# Mutating a minibinder against a Vagococcus Mor domain protein

The target was a Mor transcription activator domain-containing protein from Vagococcus, possibly a single domain of it.

Target sequence: MMKELSSLNEVYQTIAKVTSLDDALRLYQEFKGLTITFPTKLISADYVKQYLKKETQKGQQLSSRELQQLARKFDYSERQMRRFMRDIRQDNTSNRVENNCEGHVIR

The site combined several helices with an extended loop, offering hydrophobic side chains, exposed backbone and scattered charges. The starting design was a helical minibinder of 90 residues.

Starting sequence: SPLQERLARFLMRLVRRAAERSTDPERKRALREILRVFKEWHREFGPESAIAGFMQGARAGAEADSVEYAAREFRRKLEEGRRMVREAQQ

In silico complex, binder last:
């Protein structure tokens, strides 16, 4: 009985304490065999990516200090923020190459 | 994500059922507040953020052995998320 609760992974113990052990086990049964993660960030990565994309569309280049400050504000690591920026730059470069192609090809 | 949406809805269902089963008025009130905050969060910020906030509040409540504390922390985290977005946009 006590062993059943204490033997659960931290996520299920936490949920069991708010609802019930039976509810935590139902959660396990519903999602077992699926790859799920319990997110930790209050602000989604999608929101952050759109914010950064909007900032770079203004023509402003974000300094390392500015990126560090945004990382703190959104509670992301600097590495994650740099990865987001790298992805945005890659998309912009691909779009720029297509838009600036001398052949006037539309795709 | 579709899976995260499914998880968020399932968690809200579990909280609702726990509130309906509760005979302790203080516990019932706390669980109803958790559900209300979860719904607000899900609407405003999507499923991933709502799950993250719920788990943070639930962990605080588990440490304090208090579902009422979980509810208050969940509400506080929603306000924190609102502030983070407002400050980033301003």
């Amino acid at each position: 009985m006590m062993k059943e609760l204490s033997s659960l992974n931290e996520v299920y113990q936490t949920i069991a304490k708010v609802t019930s052990l039976d509810d935590a086990l139902r959660l396990y049964q519903e999602f077992k065999g699926l790859t799920i993660t319990f997110p930790t960030k209050l602000i989604s990565a999608d929101y952050v990516k759109q914010y950064l994309k909007k900032e770079t569309q203004k023509g402003q280049q974000l300094s390392s200090r500015e990126l560090q400050q945004l990382a703190r504000k959104f509670d992301y690591s600097e590495r994650q923020m740099r990865r987001f920026m790298r992805d945005i730059r890659q998309d912009n470069t691909s779009n720029r190459v297509e838009n600036n192609c001398e052949g006037h090809v539309i795709r | 994500s579709p899976l995260q949406e499914r998880l968020a809805r399932f968690l809200m269902r579990l909280v609702r059922r726990a509130a309906e089963r509760s005979t302790d008025p203080e516990r019932k009130r706390a669980l109803r507040e958790i559900l209300r905050v979860f719904k607000e969060w899900h609407r405003e910020f999507g499923p991933e953020s709502a799950i993250a906030g719920f788990m943070q509040g639930a962990r605080a409540g588990a440490e304090a052995d208090s579902v009422e504390y979980a509810a208050r922390e969940f509400r506080r985290k929603l306000e924190e998320g609102r502030r983070m977005v407002r400050e980033a946009q301003q």

Binder helix 1 lay against target Leu27 and Phe31, helix 3 followed the loop from target Phe38 to Ser44, and helix 4 reached target Tyr51 and Phe74. Below, target residues are labelled as such, and all others belong to the binder.

All structures and outcomes here were computed predictions, and real binding may differ. Each candidate was compared with the template, meaning the best design up to that point.

## Leu3→Gln, Arg6→Gly, Leu31→Met

Predicted binding was weaker with these three mutations, and they were dropped. Glycine gave up the salt bridge from Arg6 to target Glu30, while Gln3 kept target Ile36 but lost target Phe31. Met31, like the leucine, only grazed the target. Either loss on helix 1 could have been responsible.

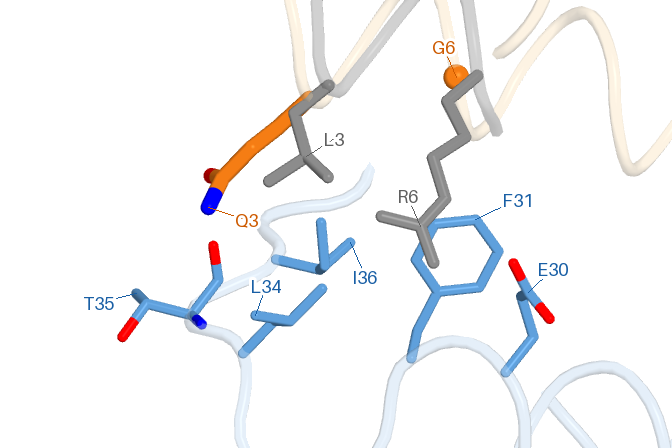
Leu3→Gln and Arg6→Gly near target Glu30, Phe31 and Ile36, with old side chains gray, new ones orange and target residues blue. Throughout, dashed lines are the polar contacts of just the one model drawn; the text goes by what most predictions agree on, which may be fewer bonds.

## Lys39→Glu

Lys39→Glu left predicted affinity about the same and was not kept. Neither side chain on helix 2 made lasting contact with the target, which probably explained the tolerance for a reversed charge.

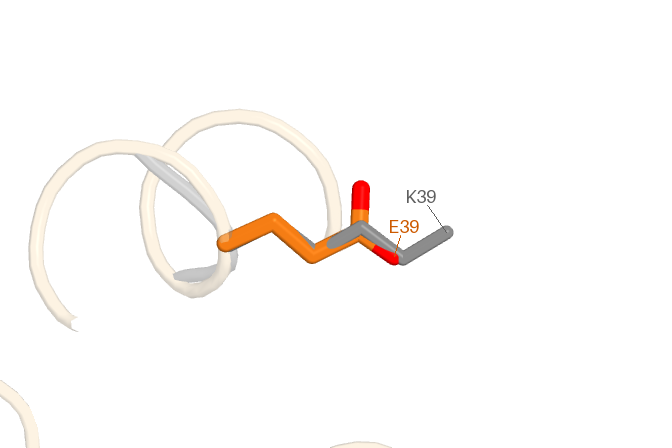
Lys39→Glu, with no target residue close enough to be drawn.

## Leu14→Ile, Ala62→Val, Glu80→Arg

This combination made little difference to predicted binding, so the template stood. Ile14 still met target Asp23, and Val62 reached target Thr14 as well as Lys17. Arg80 had less contact with target Leu42 than the glutamate had. Gain and loss may have cancelled, or both may have been unimportant.

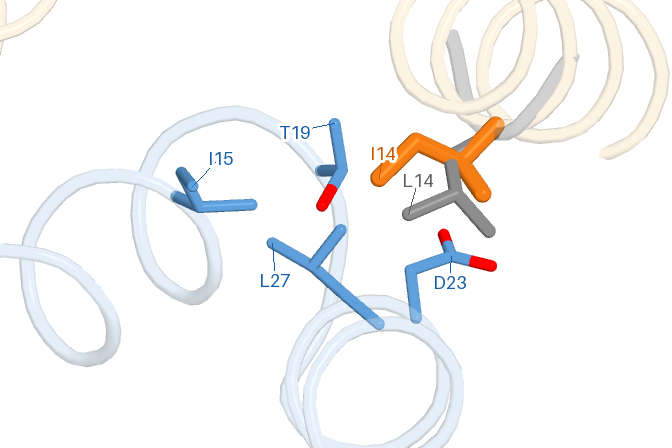
Leu14→Ile beside target Ile15, Thr19, Asp23 and Leu27.

## Leu11→Phe

Predicted affinity decreased with Leu11→Phe, and leucine stayed. On helix 1, leucine had rested against target Leu27. The ring also reached target Ile15 and Phe38, and elsewhere Phe45 met target Ile43. These added contacts did not explain the decrease, though the rigid ring may have crowded the site.

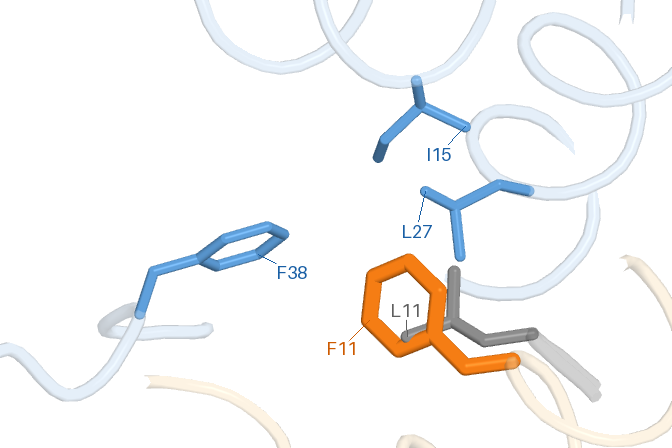
Leu11→Phe among target Ile15, Leu27 and Phe38.

## Trp41→Phe

Predicted affinity increased with Trp41→Phe, and this candidate became the template. Tryptophan on helix 2 had pressed against target Leu42, which phenylalanine merely brushed. Nearby Phe45 now engaged target Ile43 and Tyr47, and Ala88 reached target Lys73, although Ala52 lost target Lys41. Removing the bulky indole may have let neighbouring surfaces settle together.

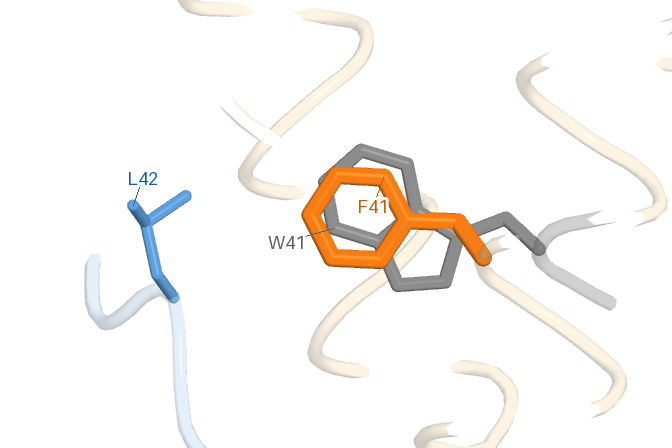
Trp41→Phe next to target Leu42.

## Gln89→Trp

With Gln89→Trp, predicted binding was essentially unchanged, and glutamine was retained. At the end of helix 4, tryptophan extended the contact with target Tyr51 to target Lys54 and Glu55. Meanwhile, Glu48 lost target Ser44 and Ala88 lost target Lys73. Covering more of this polar edge apparently brought no net benefit.

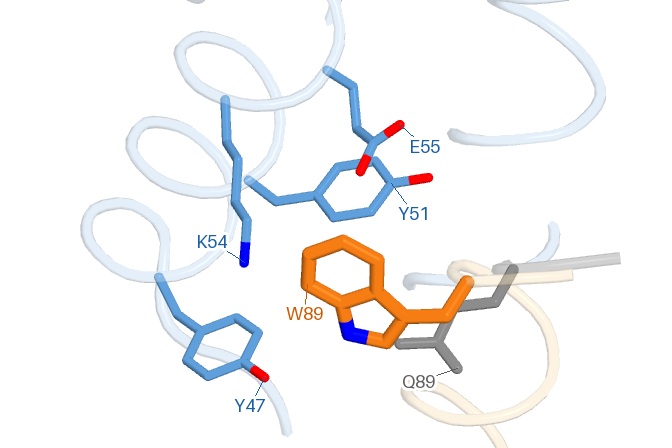
Gln89→Trp with target Tyr47, Tyr51, Lys54 and Glu55.

## Val15→Thr, Ser49→Asp, Gln89→Arg

Together these mutations made predicted binding far weaker, and none was kept. Ser49 on helix 3 had hydrogen-bonded to the backbone of target Leu42 and Ser44, whereas aspartate held only the latter. Unlike a hydroxyl, a carboxylate cannot donate a hydrogen bond and is costly to bury, so it may have suited this loop poorly. However, Arg89 also lost target Tyr51, and Thr15 lost a faint contact with target Thr19.

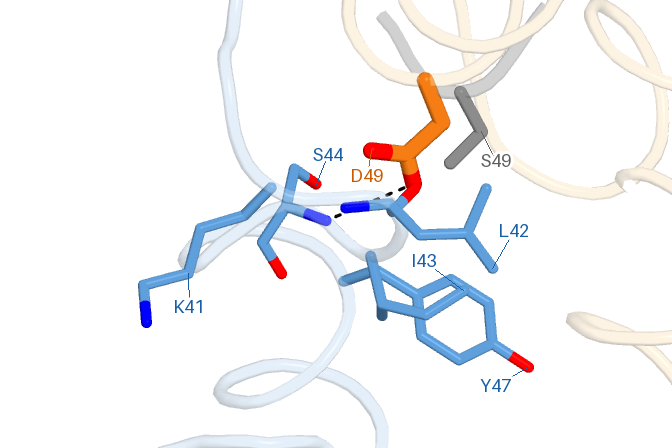
Ser49→Asp beside target Leu42, Ile43 and Ser44.

## Gly81→Ala

Gly81→Ala gave stronger predicted binding and joined Phe41 in the template. Glycine had skimmed target Ile43, and alanine lightly touched target Leu42 too. Elsewhere, Arg21 no longer sat near the like-charged target Arg26, and Glu48 lost target Ser44. With so little new contact, alanine may have acted mainly by stabilizing helix 4.

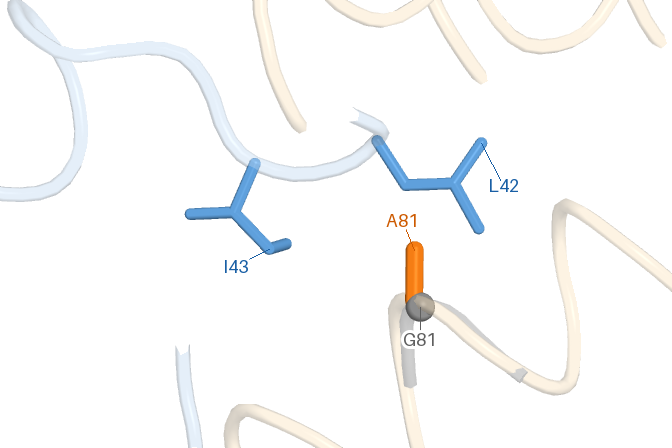
Gly81→Ala near target Leu42 and Ile43.

## Gln4→Asn, Phe41→Ser, Ala88→Gly

This candidate was predicted to bind more weakly and was set aside. The shorter Asn4 lost the hydrogen bond to the backbone of target Thr37. Gly88 kept its backbone bond to target Tyr51 but no longer touched target Phe74. Ser41 made no stable contact, Phe45 left target Ile43 and Tyr47, and Ser49 lost its bond to target Ser44. No single cause could be separated out.

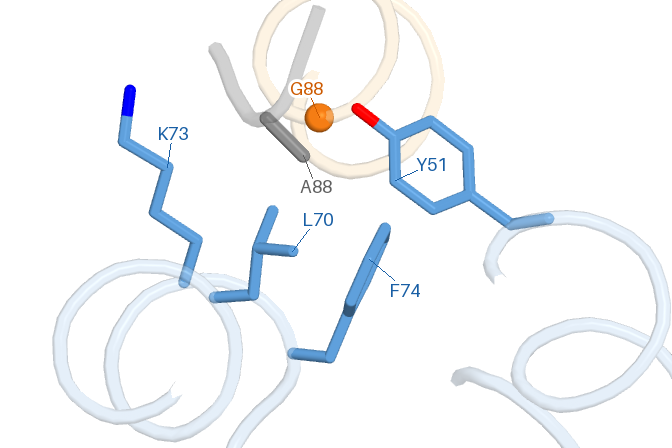
Ala88→Gly with target Tyr51, Leu70, Lys73 and Phe74.

## Leu7→Lys, Phe54→Trp, Ala58→Val

A decrease in predicted affinity followed these mutations, leaving the template unchanged. Lys7 kept target Phe31 and bonded to the backbone of target Thr37, but lost target Phe38. Trp54 and Val58 made fuller contact around target Ile15, while Met55 lost target Thr14 and Ala18 lost target Thr19. A charge in a hydrophobic patch, or extra bulk on helix 3, may have outweighed the gains.

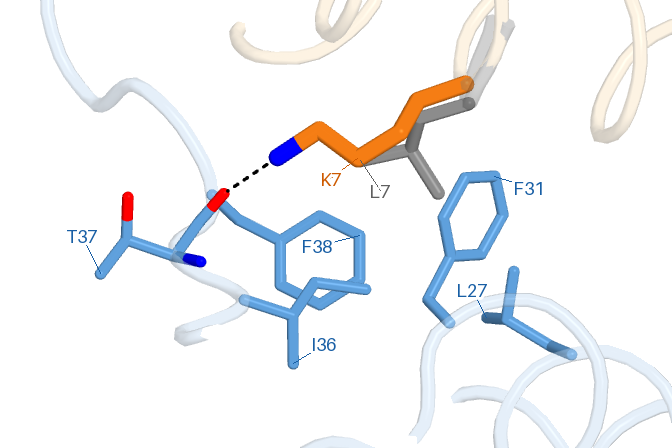
Leu7→Lys among target Phe31, Ile36, Thr37 and Phe38.

## Phe41→Gln

Predicted binding held roughly steady with Phe41→Gln, and phenylalanine remained. Both residues only grazed target Leu42, though Ser49 lost its bond to target Ser44 and Met84 lost target Phe74. This suggested that position 41 did not need an aromatic ring.

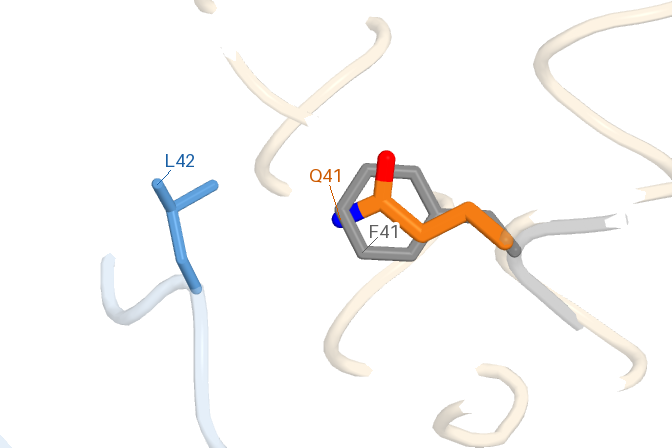
Phe41→Gln next to target Leu42.

## Leu3→Glu, Gly53→Val, Met55→Leu

Predicted affinity decreased sharply for this trio, which was discarded. Glu3 lost the leucine's contacts with target Phe31 and Ile36. Methionine on helix 3 had spanned target Val11, Thr14, Ile15 and Phe38, but the shorter, branched Leu55 reached only the last two. Val53 stayed marginal, although other residues closed in on target Leu42. Lost hydrophobic contact at position 3, 55 or both was a plausible cause.

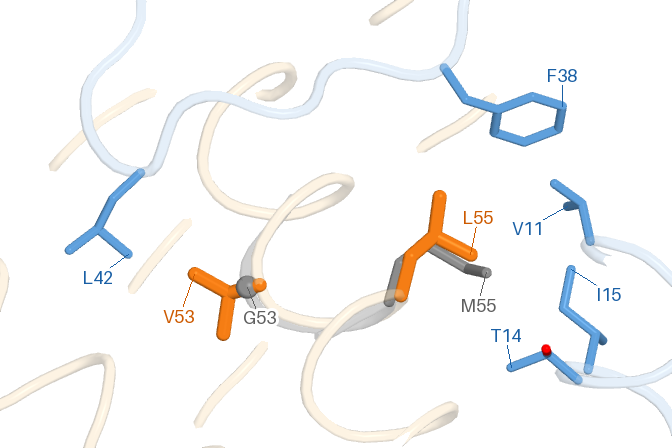
Met55→Leu and Gly53→Val with target Val11, Thr14, Ile15, Phe38 and Leu42.

## Leu3→Gln, Phe10→Leu, Val85→Leu

These mutations weakened predicted binding and were not carried forward. Gln3 only skimmed the patch that leucine had covered. Leu10 kept target Leu27 and Glu30 but lost the ring's contacts with target Arg26 and Phe31, and Leu11 lost target Leu27. Leu85 gained target Phe74, which perhaps could not make up for a looser helix 1.

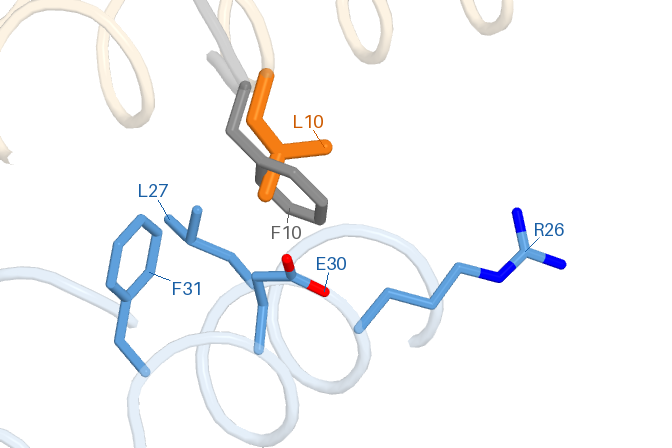
Phe10→Leu against target Arg26, Leu27, Glu30 and Phe31.

## Gln89→Asp

Gln89→Asp had no appreciable effect on predicted affinity, so the template stood. Aspartate hydrogen-bonded to target Tyr51, where glutamine had simply rested against it. At an interface edge, competition from water may leave such a bond worth little.

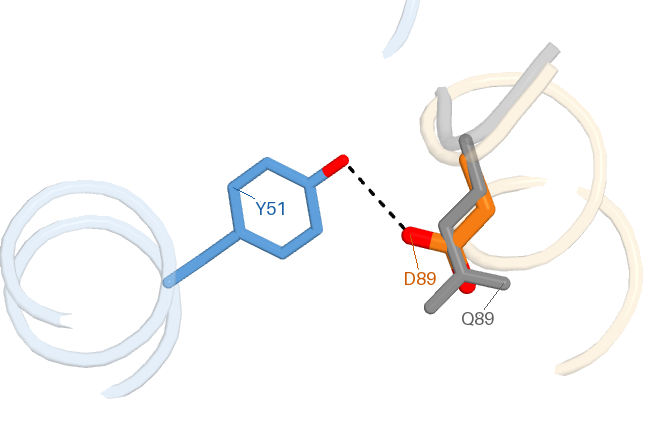
Gln89→Asp beside target Tyr51.

## Leu7→Tyr, Phe41→Tyr, Met84→Arg

Predicted binding was much weaker with this set, and it was dropped. Tyr7 added target Leu27 and Ile36 to the leucine's contacts, and Tyr41 bonded to the backbone of target Leu42. Arg84 exchanged target Phe74 for target Lys73, bonding to its backbone. Contacts mostly grew and did not explain the result, but crowding or burial of polar groups may have contributed.

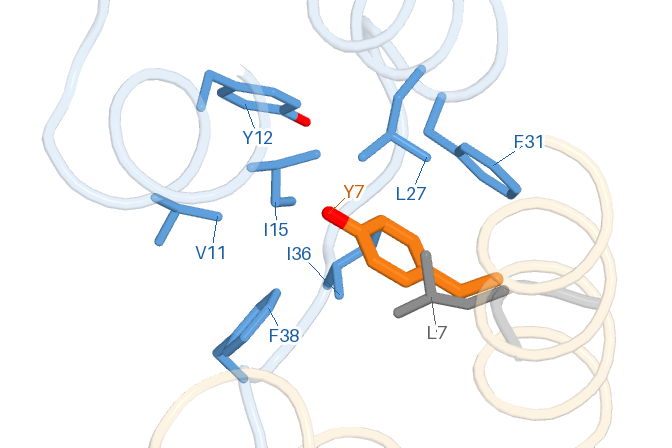
Leu7→Tyr among target Leu27, Phe31, Ile36 and Phe38.

## Val37→Thr

After Val37→Thr, predicted affinity was much as before, and valine was kept. These similarly shaped residues on helix 2 both lacked any persistent contact with the target.

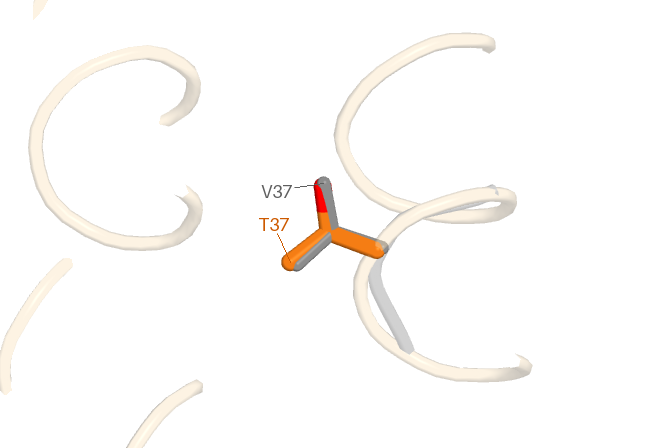
Val37→Thr, with no target residue near enough to show.

## Arg36→Ser, Glu48→Asn, Gln89→Asp

Predicted binding was stronger with this combination, which became the template. Asn48 on helix 3 kept contact with target Pro39 while removing a negative charge near target Asp46. Position 36 stayed off the interface. Asp89 bonded to target Tyr51 but lay near the like-charged target Glu55. Elsewhere, Leu3 gained target Leu34 and Ala88 settled against target Tyr51. Since Gln89→Asp alone had been neutral, relief of repulsion at position 48 was a reasonable inference, though Ser36 or a joint effect could not be excluded.

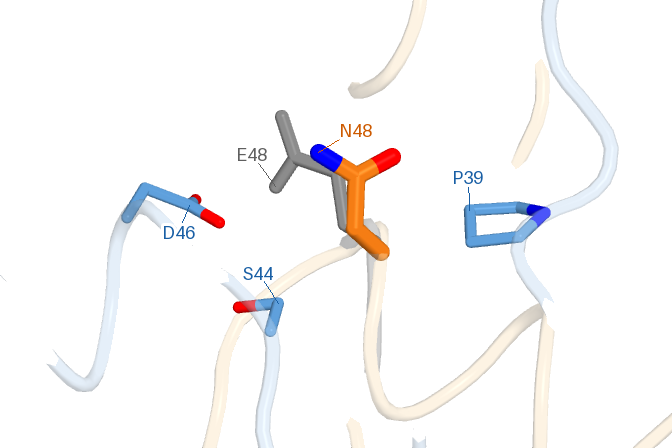
Glu48→Asn near target Pro39, Ser44 and Asp46.

## The final design

The last template was the best overall, with far stronger predicted binding than the start and a confidently modelled interface. It carried Arg36→Ser, Trp41→Phe, Glu48→Asn, Gly81→Ala and Gln89→Asp.

Final sequence: SPLQERLARFLMRLVRRAAERSTDPERKRALREILSVFKEFHREFGPNSAIAGFMQGARAGAEADSVEYAAREFRRKLEEARRMVREADQ

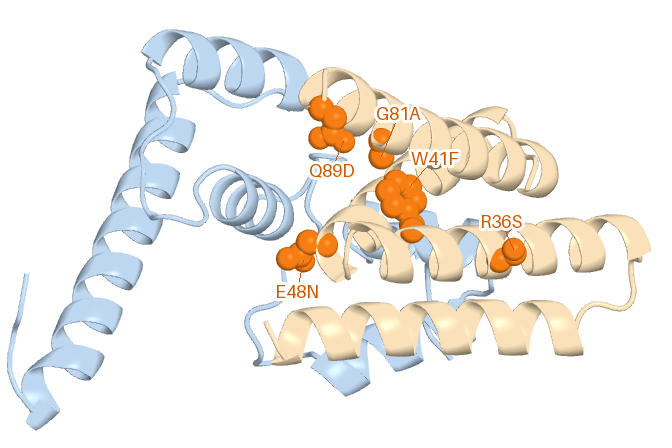
The final complex, with the target pale blue, the binder pale orange and side chains that differ from the start as orange spheres.

## What this target wanted from a binder

The predictions favored keeping the hydrophobic core of the interface: Leu3, Leu7 and Phe10 around target Phe31, Leu11 on target Leu27, flexible Met55 between target Val11 and Phe38, and Met84 and Ala88 against target Phe74. Neutral polar Gln4, Ser49 and Gln56 bonded to the target loop's backbone, while Arg6, Arg21 and Arg59 paired with target Glu30, Asp23 and Glu10. Support for most of these came from modelled contacts or grouped mutations.

Around that core, the predictions favored a residue smaller than tryptophan at 41, alanine over glycine at 81 and, less certainly, an uncharged residue at 48. Positions 37, 39 and 89 tolerated the single mutations tried. The predictions argued against phenylalanine at 11 and against combinations that put polar or charged groups at 3, 7 or 84, placed aspartate at 49, or shortened the side chains at 4, 6, 10, 55 or 88.